# Fitting a minibinder to a spirochaete nucleotidyltransferase domain

The surface covered by this binder is a patchwork: a helix with both oily and charged side chains, a strand with an exposed aspartate, and a short helical region built around a leucine. It belongs to a polymerase beta nucleotidyltransferase domain-containing protein from an unclassified member of the Spirochaetota. The binder, 93 residues long, meets it with its second and third helices.

Target sequence: MRNKQFIKDIKHELEEEFGDLIYRVTLFGSRVARSAHNDSDYDVLIVLRKIIGWRAKDKIFDAIALLNIKYDCIIDAHIVAEPELLMLKGKQPYIQAALKTGVTA

Starting binder: MFIEELEEVLDELYKLIKKNPDEISEEILFKILEIVEDFVDKLFEEEIPKGKEKISKKEILKAFSRFQKIFNQFEDDVLKMEEKYEKKKKKKQ

The predicted pose of the binder on its target:
């Protein structure tokens, strides 16, 4: 499965930089199920073990930008911390759908 | 630059939401976030040159990262504000 291996590779790259902070990486949207808006190559939900500040999130987005270059694609990354799954952020329909039907590594 | 204009528009939208937090349901808030994300995506697409301009793919992907950061910050700010308001509402009950 190309999608499963891709997601495993992305998770590995993120774990090398951020370690245990990276809990799960889930592919959803256009690669798993077509949605109404699909400008990115991959919609990816990154689940973190803890809530982090904006500077640390920016470093994750910077890492995604480098992965976009390395893999010649557009990864539309969405970040949620595990504790946030019980809050308004986690209640969003797109996050709930990704957790139910996405391809997780 | 579209980024500076986007930041100004999102700041004004944040202020409008903050003004009347009781008047926005959870469902409406999620819809606003979807609409704002679509708007941000469309502005990013307008940054991509069509025909005569030459921007490297690396610069295009870095621009995408900047738009992601801006939307994520707006989303977090709005959700944190609404969470804080809901806590105050529970205490008054």
């Amino acid at each position: 499965m190309r999608n499963k291996q891709f997601i495993k590779d992305i998770k590995h790259e993120l774990e090398e930089e951020f370690g245990d902070l990276i809990y799960r990486v889930t592919l959803f949207g256009s690669r798993v199920a077509r949605s109404a808006h699909n400008d990115s190559d991959y919609d990816v939900l990154i689940v973190l073990r803890k809530i982090i500040g904006w500077r640390a999130k920016d470093k994750i987005f910077d890492a995604i930008a480098l992965l976009n270059i390395k893999y010649d694609c557009i990864i539309d990354a969405h970040i949620v911390a595990e504790p946030e799954l019980l809050m308004l952020k986690g209640k969003q329909p797109y996050i709930q759908a990704a957790l139910k039907t996405g391809v997780t590594a | 630059m579209f980024i500076e204009e986007l930041e100004e528009v999102l700041d004004e939208l944040y202020k409008l939401i903050k003004k009347n937090p009781d008047e926005i349901s959870e469902e409406i808030l999620f819809k606003i976030l979807e609409i704002v994300e679509d708007f941000v995506d469309k502005l990013f697409e307008e940054e991509i040159p069509k025909g005569k301009e030459k921007i490297s793919k690396k610069e295009i992907l870095k621009a995408f990262s900047r738009f992601q950061k801006i939307f994520n910050q707006f989303e977090d700010d709005v959700l944190k504000m609404e969470e804080k308001y809901e806590k105050k509402k529970k205490k008054k009950q």

All structures and binding effects here come from computation, not measurement. Each step is compared with the reference, the best design so far. Swapped positions belong to the binder, and the residues they touch belong to the target.

## Step 1: F to L at position 30, L to T at 33, K to I at 57

Binder F30 rests against target L88, K91, Q92 and P93, L33 grazes Q92, and K57 forms a salt bridge with D72. The variant ranks far lower, with no reliable placement on the target. Losing an aromatic face and a charge pair together may be too costly.

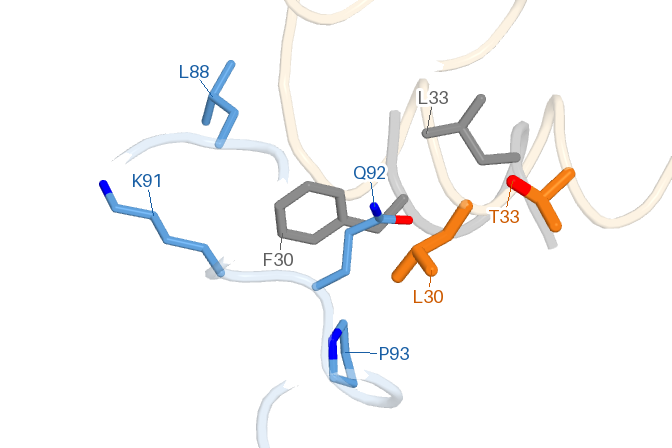
F to L at position 30 and L to T at 33 near target L88, K91, Q92 and P93, with old side chains gray, new ones orange and the target blue. Each close-up shows one of several predicted models, with close polar atoms joined by dashes; the text counts only contacts that most of the models share.

## Step 2: F to L at position 30, Q to N at 68, E to L at 75

Besides F30, these swaps replace Q68, which touches target F61 and hydrogen-bonds to D76, and E75, which hydrogen-bonds to Q92. Predicted binding is sharply reduced, and the complex is uncertain. Asparagine has less reach than glutamine, and leucine's side chain cannot hydrogen-bond, so both polar links may suffer.

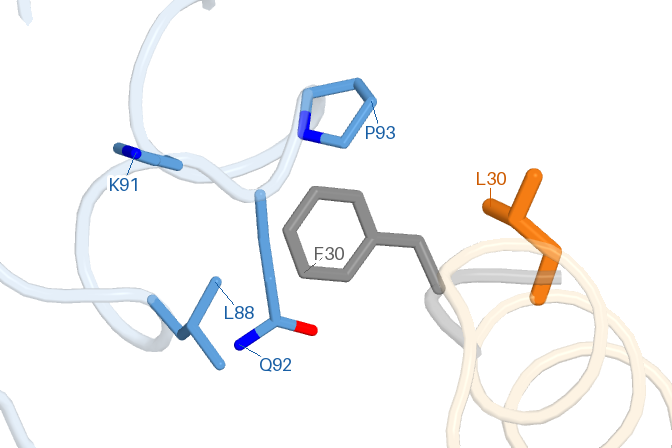
F to L at position 30, beside target L88, K91, Q92 and P93.

## Step 3: F to Y at position 30, L to F at 33, E to K at 75

All three original residues touch target Q92. The design is predicted to bind much worse and finds no dependable position. Crowding around Q92, or a new positive charge near the target's lysines, could be responsible.

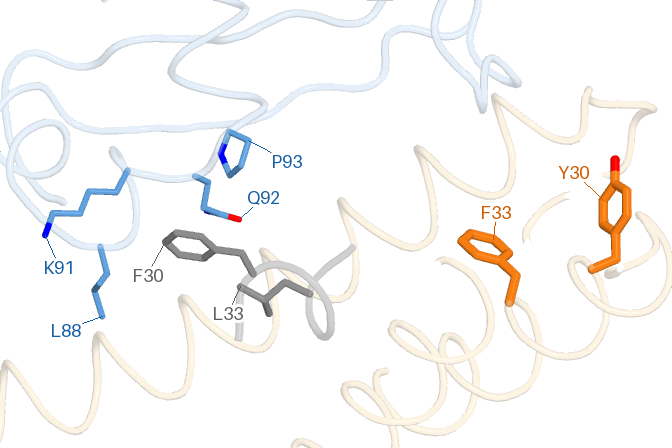
F to Y at position 30 and L to F at 33, near target L88, K91, Q92 and P93.

## Step 4: L to R at position 61, F to Y at 64, Q to E at 68

Binder L61 lies against target N68 and I69, F64 against I74 and D76, and Q68 bonds to D76. This combination ranks much lower, its geometry unresolved. Glutamate may turn the hydrogen bond with target D76 into repulsion.

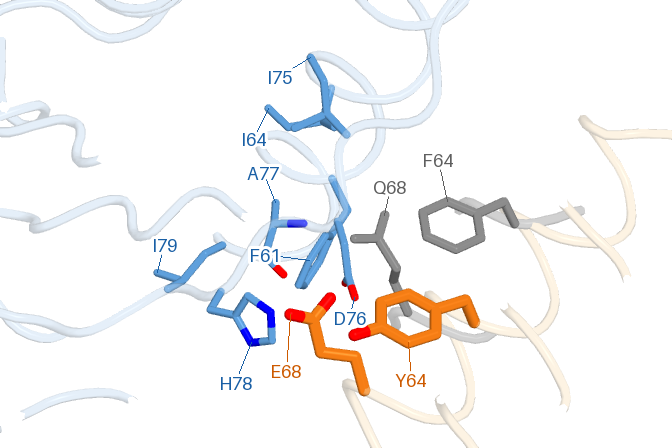
Q to E at position 68 and F to Y at 64, near target F61, D76 and H78.

## Step 5: D to Y at position 41, N to Y at 72, E to W at 75

Binder D41 sits near the like-charged target D76, N72 touches F61, and E75 bonds to Q92. Predicted binding is greatly reduced, and no trustworthy complex emerges. The added bulk may outweigh any relief from repulsion.

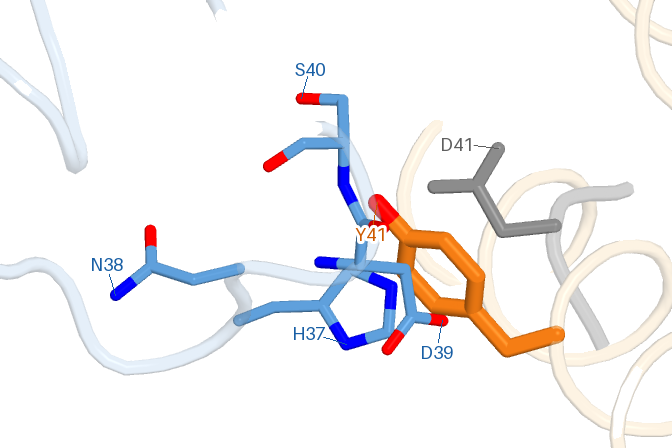
D to Y at position 41, beside target H37, N38, D39 and S40.

## Step 6: D to E at position 38, L to F at 61, N to D at 72

Binder D38 has no lasting partner, while L61 touches target N68 and I69, and N72 touches F61. The result ranks far lower, without a credible binding mode. An acid against the target's F61 ring is one possible cause.

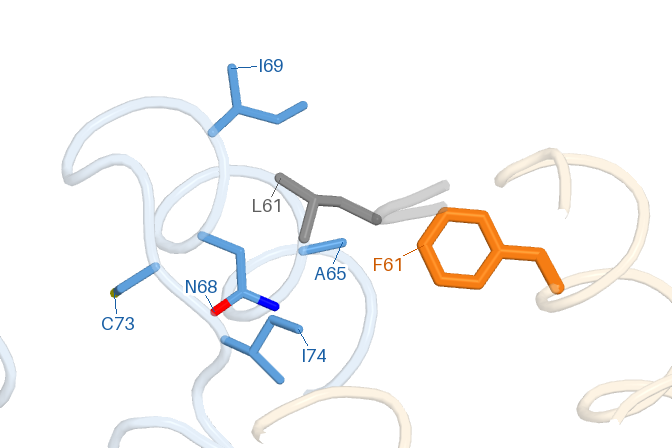
L to F at position 61, near target N68, I69 and I74.

## Step 7: F to V at position 64, Q to R at 68, E to L at 83

Binder F64 and Q68 both meet target D76, while E83 touches M87 and L88 and hydrogen-bonds to the L88 backbone. The variant is predicted to bind far worse, and its placement is doubtful. Arginine could in principle pair with target D76, but valine covers less surface and leucine cannot replace E83's bond.

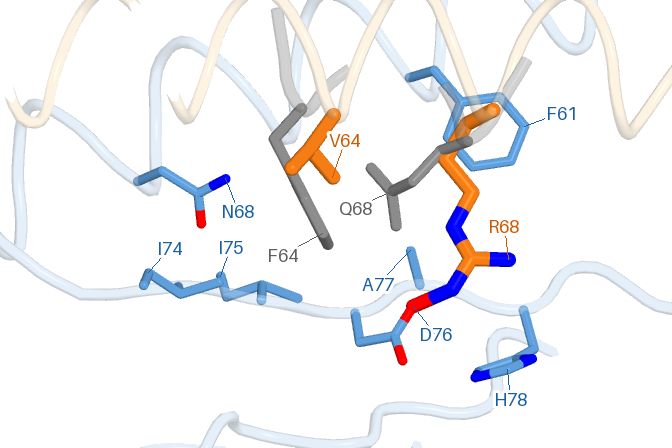
Q to R at position 68 and F to V at 64, near target F61, I74 and D76.

## Step 8: F to W at position 64, N to G at 72, E to P at 83

The outgoing residues span the site: F64 on target I74 and D76, N72 on F61, and E83 on M87 and L88. Predicted binding is heavily reduced. The binder docks differently, with W64 hydrogen-bonding to target E84, G72 brushing L88 and K91, and P83 holding no stable contact. Glycine and proline both tend to destabilize helices, which may contribute.

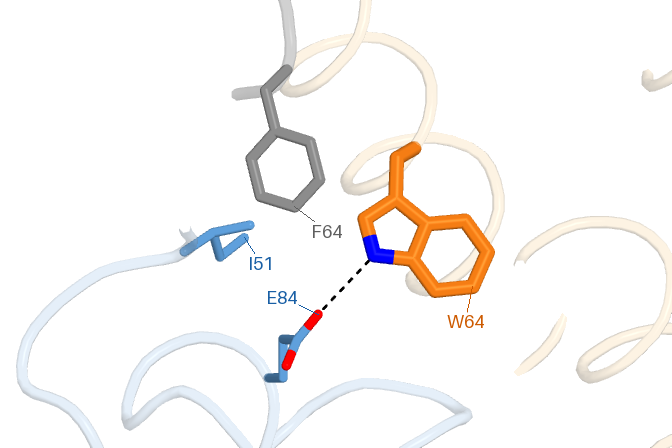
F to W at position 64, with target I51 and E84.

## Step 9: E to S at position 26, F to L at 30, K to M at 57

Binder E26 and F30 both touch target L88 and K91; E26 forms a salt bridge with K91, and K57 one with D72. The design ranks much lower and cannot be placed with confidence. Leucine at 30 has accompanied a large drop each time, but always with other swaps, here ones that remove charge pairs.

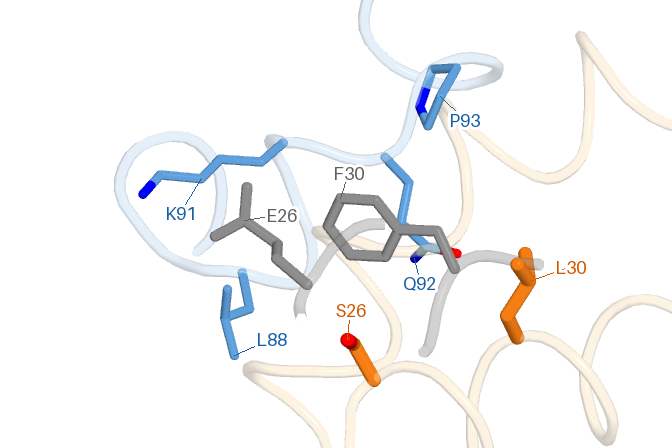
F to L at position 30 and E to S at 26, near target L88, K91, Q92 and P93.

## Step 10: K to F at position 69, N to K at 72, E to V at 83

Binder K69 lies along target D58 and F61 and pairs with D62. N72 touches F61, and E83 bonds to the L88 backbone. This variant is predicted to bind much worse, and it shifts on the target. F69 meets W54, D58 and F61, while K72 keeps F61 and bonds to D76 and the A77 backbone. V83 loses steady contact. The new interactions apparently cannot repay those lost with D62 and L88.

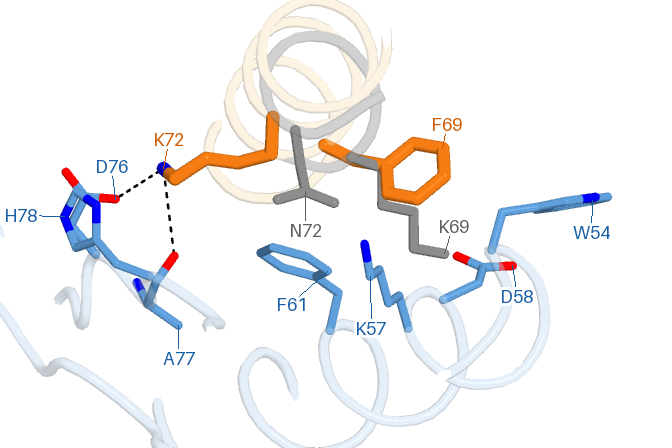
K to F at position 69 and N to K at 72, near target W54, D58, F61 and D76.

## Step 11: L to A at position 43, S to I at 65, Q to R at 73

Binder L43 has no regular target contact, S65 only skims target F61 and A65, and Q73 skims W54. Predicted binding is improved, and all three swaps enter the reference.

I65 now nestles against target F61, I64 and A65, a nonpolar patch suited to a branched hydrocarbon. R73 lies on W54 and forms a salt bridge with D58, matching both a ring and an acid. A43 stays out of contact. Elsewhere, binder D38 pairs with target R34, and binder E82 loosens from L88. The gain probably comes from positions 65 and 73, though neither is tested alone.

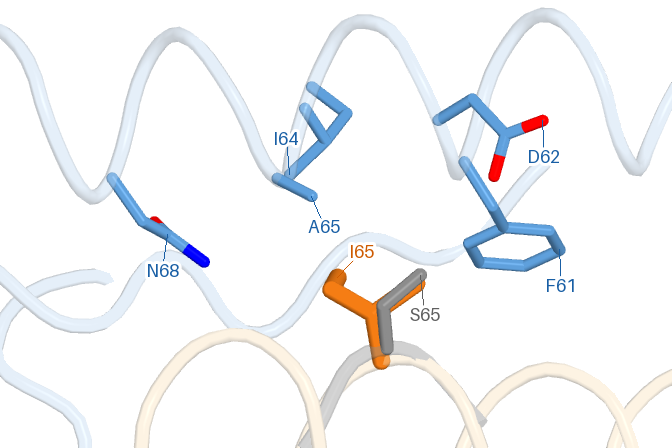
S to I at position 65, beside target F61, I64 and A65.

## Step 12: F to Y at position 30, L to A at 61, L to F at 79

Binder F30 covers target L88 and K91 through P93, L61 now touches N68, I69 and I74, and L79 touches L88 and K89. Predicted binding is essentially unchanged, so the reference stands.

Y30 keeps the ring's contacts and adds a hydrogen bond to the L88 backbone, and F79 extends to Q92. However, A61 retains only N68, and the salt bridges to target K91 and R34 disappear. Gains and losses may cancel. Tyrosine at 30 is tolerated here, so it need not explain step 3.

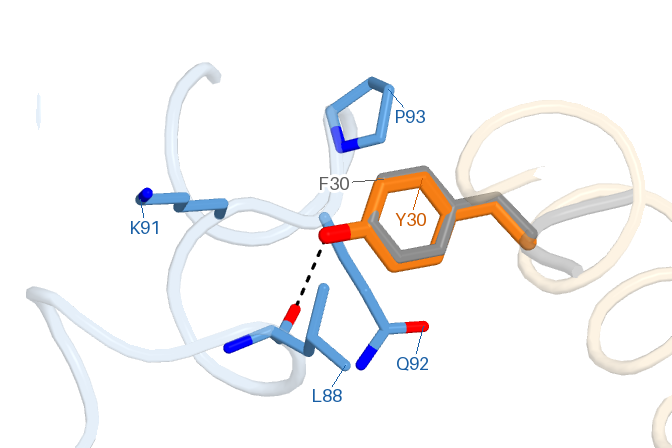
F to Y at position 30, beside target L88, K91, Q92 and P93.

## Step 13: E to R at position 45, K to E at 58, K to F at 69

Binder E45 touches target H37, K58 touches I69, and K69 lies on D58 and F61 while pairing with D62. The variant ranks far lower, with no convincing complex. As in step 10, the charge partner of D62 is removed, but the two charge reversals could matter as much.

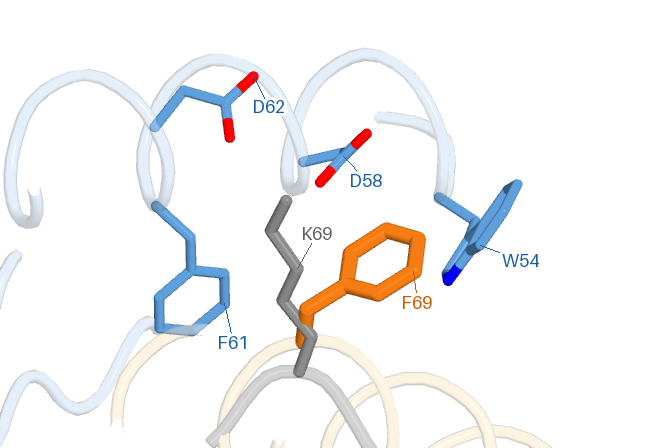
K to F at position 69, near target W54, D58, F61 and D62.

## Step 14: E to L at position 37, E to D at 45, E to D at 75

Binder E37 sits near the like-charged target D76, E45 touches H37, and E75 bonds to Q92. Predicted binding is strongly reduced.

L37 settles on D76 and D45 hydrogen-bonds to N38, but D75 holds no steady contact. Binder F30 trades target L88 for Y94, and E26 loses L88 and K91. Binder E34 meets target V32, and the D41 residues of the two chains come close. A weakened grip around L88 and Q92 may explain the drop.

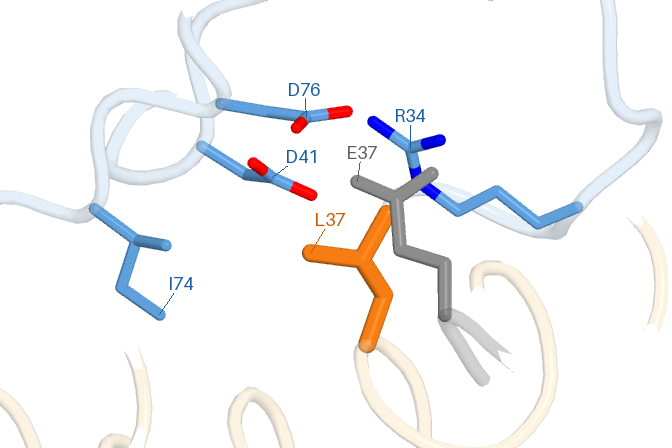
E to L at position 37, near target R34, D41, I74 and D76.

## Step 15: F to L at position 39, L to Y at 61, E to Y at 82

Binder F39 has no stable target contact, L61 rests on target N68, I69 and I74, and E82 just reaches L88. The design ranks higher and becomes the reference, carrying all three swaps.

Y61 keeps leucine's partners and extends to D72 and C73, hydrogen-bonding to both backbones and the D72 side chain. Y82 lies against L88, and L39 remains out of contact. Binder E75 gains a bond to target Y94, while the R34 salt bridge lapses. Tyrosine's ring and hydroxyl seem suited to the partly polar site at 61, though the credit cannot be divided.

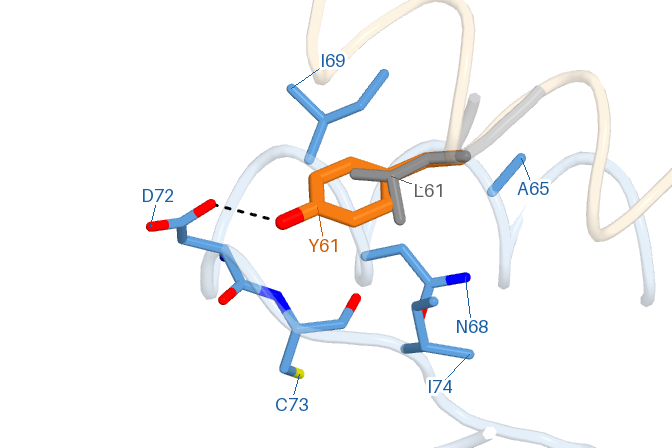
L to Y at position 61, beside target N68, I69, D72, C73 and I74.

## Step 16: L to F at position 29, E to D at 34, F to L at 64

Binder L29 grazes target L88, E34 has no consistent partner, and F64 covers I74 and D76. The variant is predicted to bind worse, and the reference is kept. F29 presses on L88 and D34 brushes R34, but L64 touches only I74, and binder E75 loses target Y94. Reduced coverage of the strand is a plausible cause.

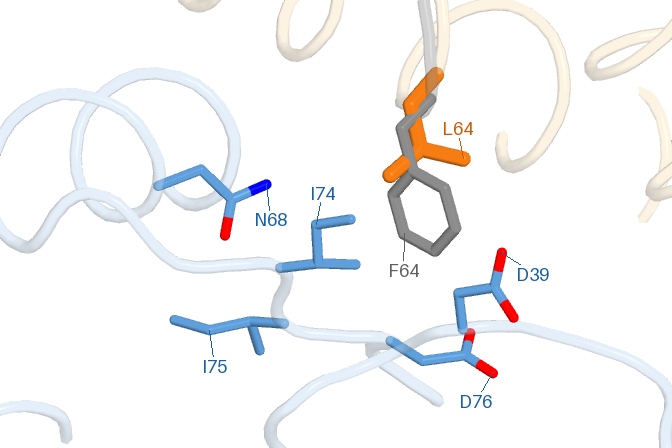
F to L at position 64, near target I74, I75 and D76.

## What this target wants from a binder

The best design is that of step 15, which also carries the swaps of step 11. It ranks higher than the start, and its interface is predicted with confidence.

Final binder: MFIEELEEVLDELYKLIKKNPDEISEEILFKILEIVEDLVDKAFEEEIPKGKEKISKKEIYKAFIRFQKIFNRFEDDVLKMYEKYEKKKKKKQ

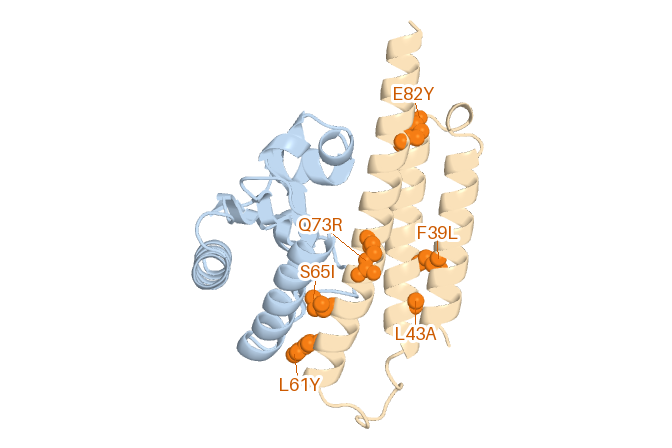
The final complex, with the target pale blue, the binder pale orange and side chains that differ from the start as orange spheres.

The predictions favor fuller side chains where contact is thin: isoleucine at binder position 65 against target F61, I64 and A65, arginine at 73 for W54 and D58, and tyrosine at 82 on L88. At 61 they favor tyrosine, which both packs and hydrogen-bonds.

They also favor keeping an aromatic ring at 30, phenylalanine at 64 and a hydrophobic residue at 79. Around these, binder E26, K57, K69 and D76 supply salt bridges, E75 and E83 supply hydrogen bonds, and Q68 and N72 lie against target F61.

Lower-ranked designs often shrink those rings, remove a polar partner, replace Q68 or N72, or put glycine and proline into the third helix. These are the changes to avoid, although every swap is tested in company and none can be blamed alone.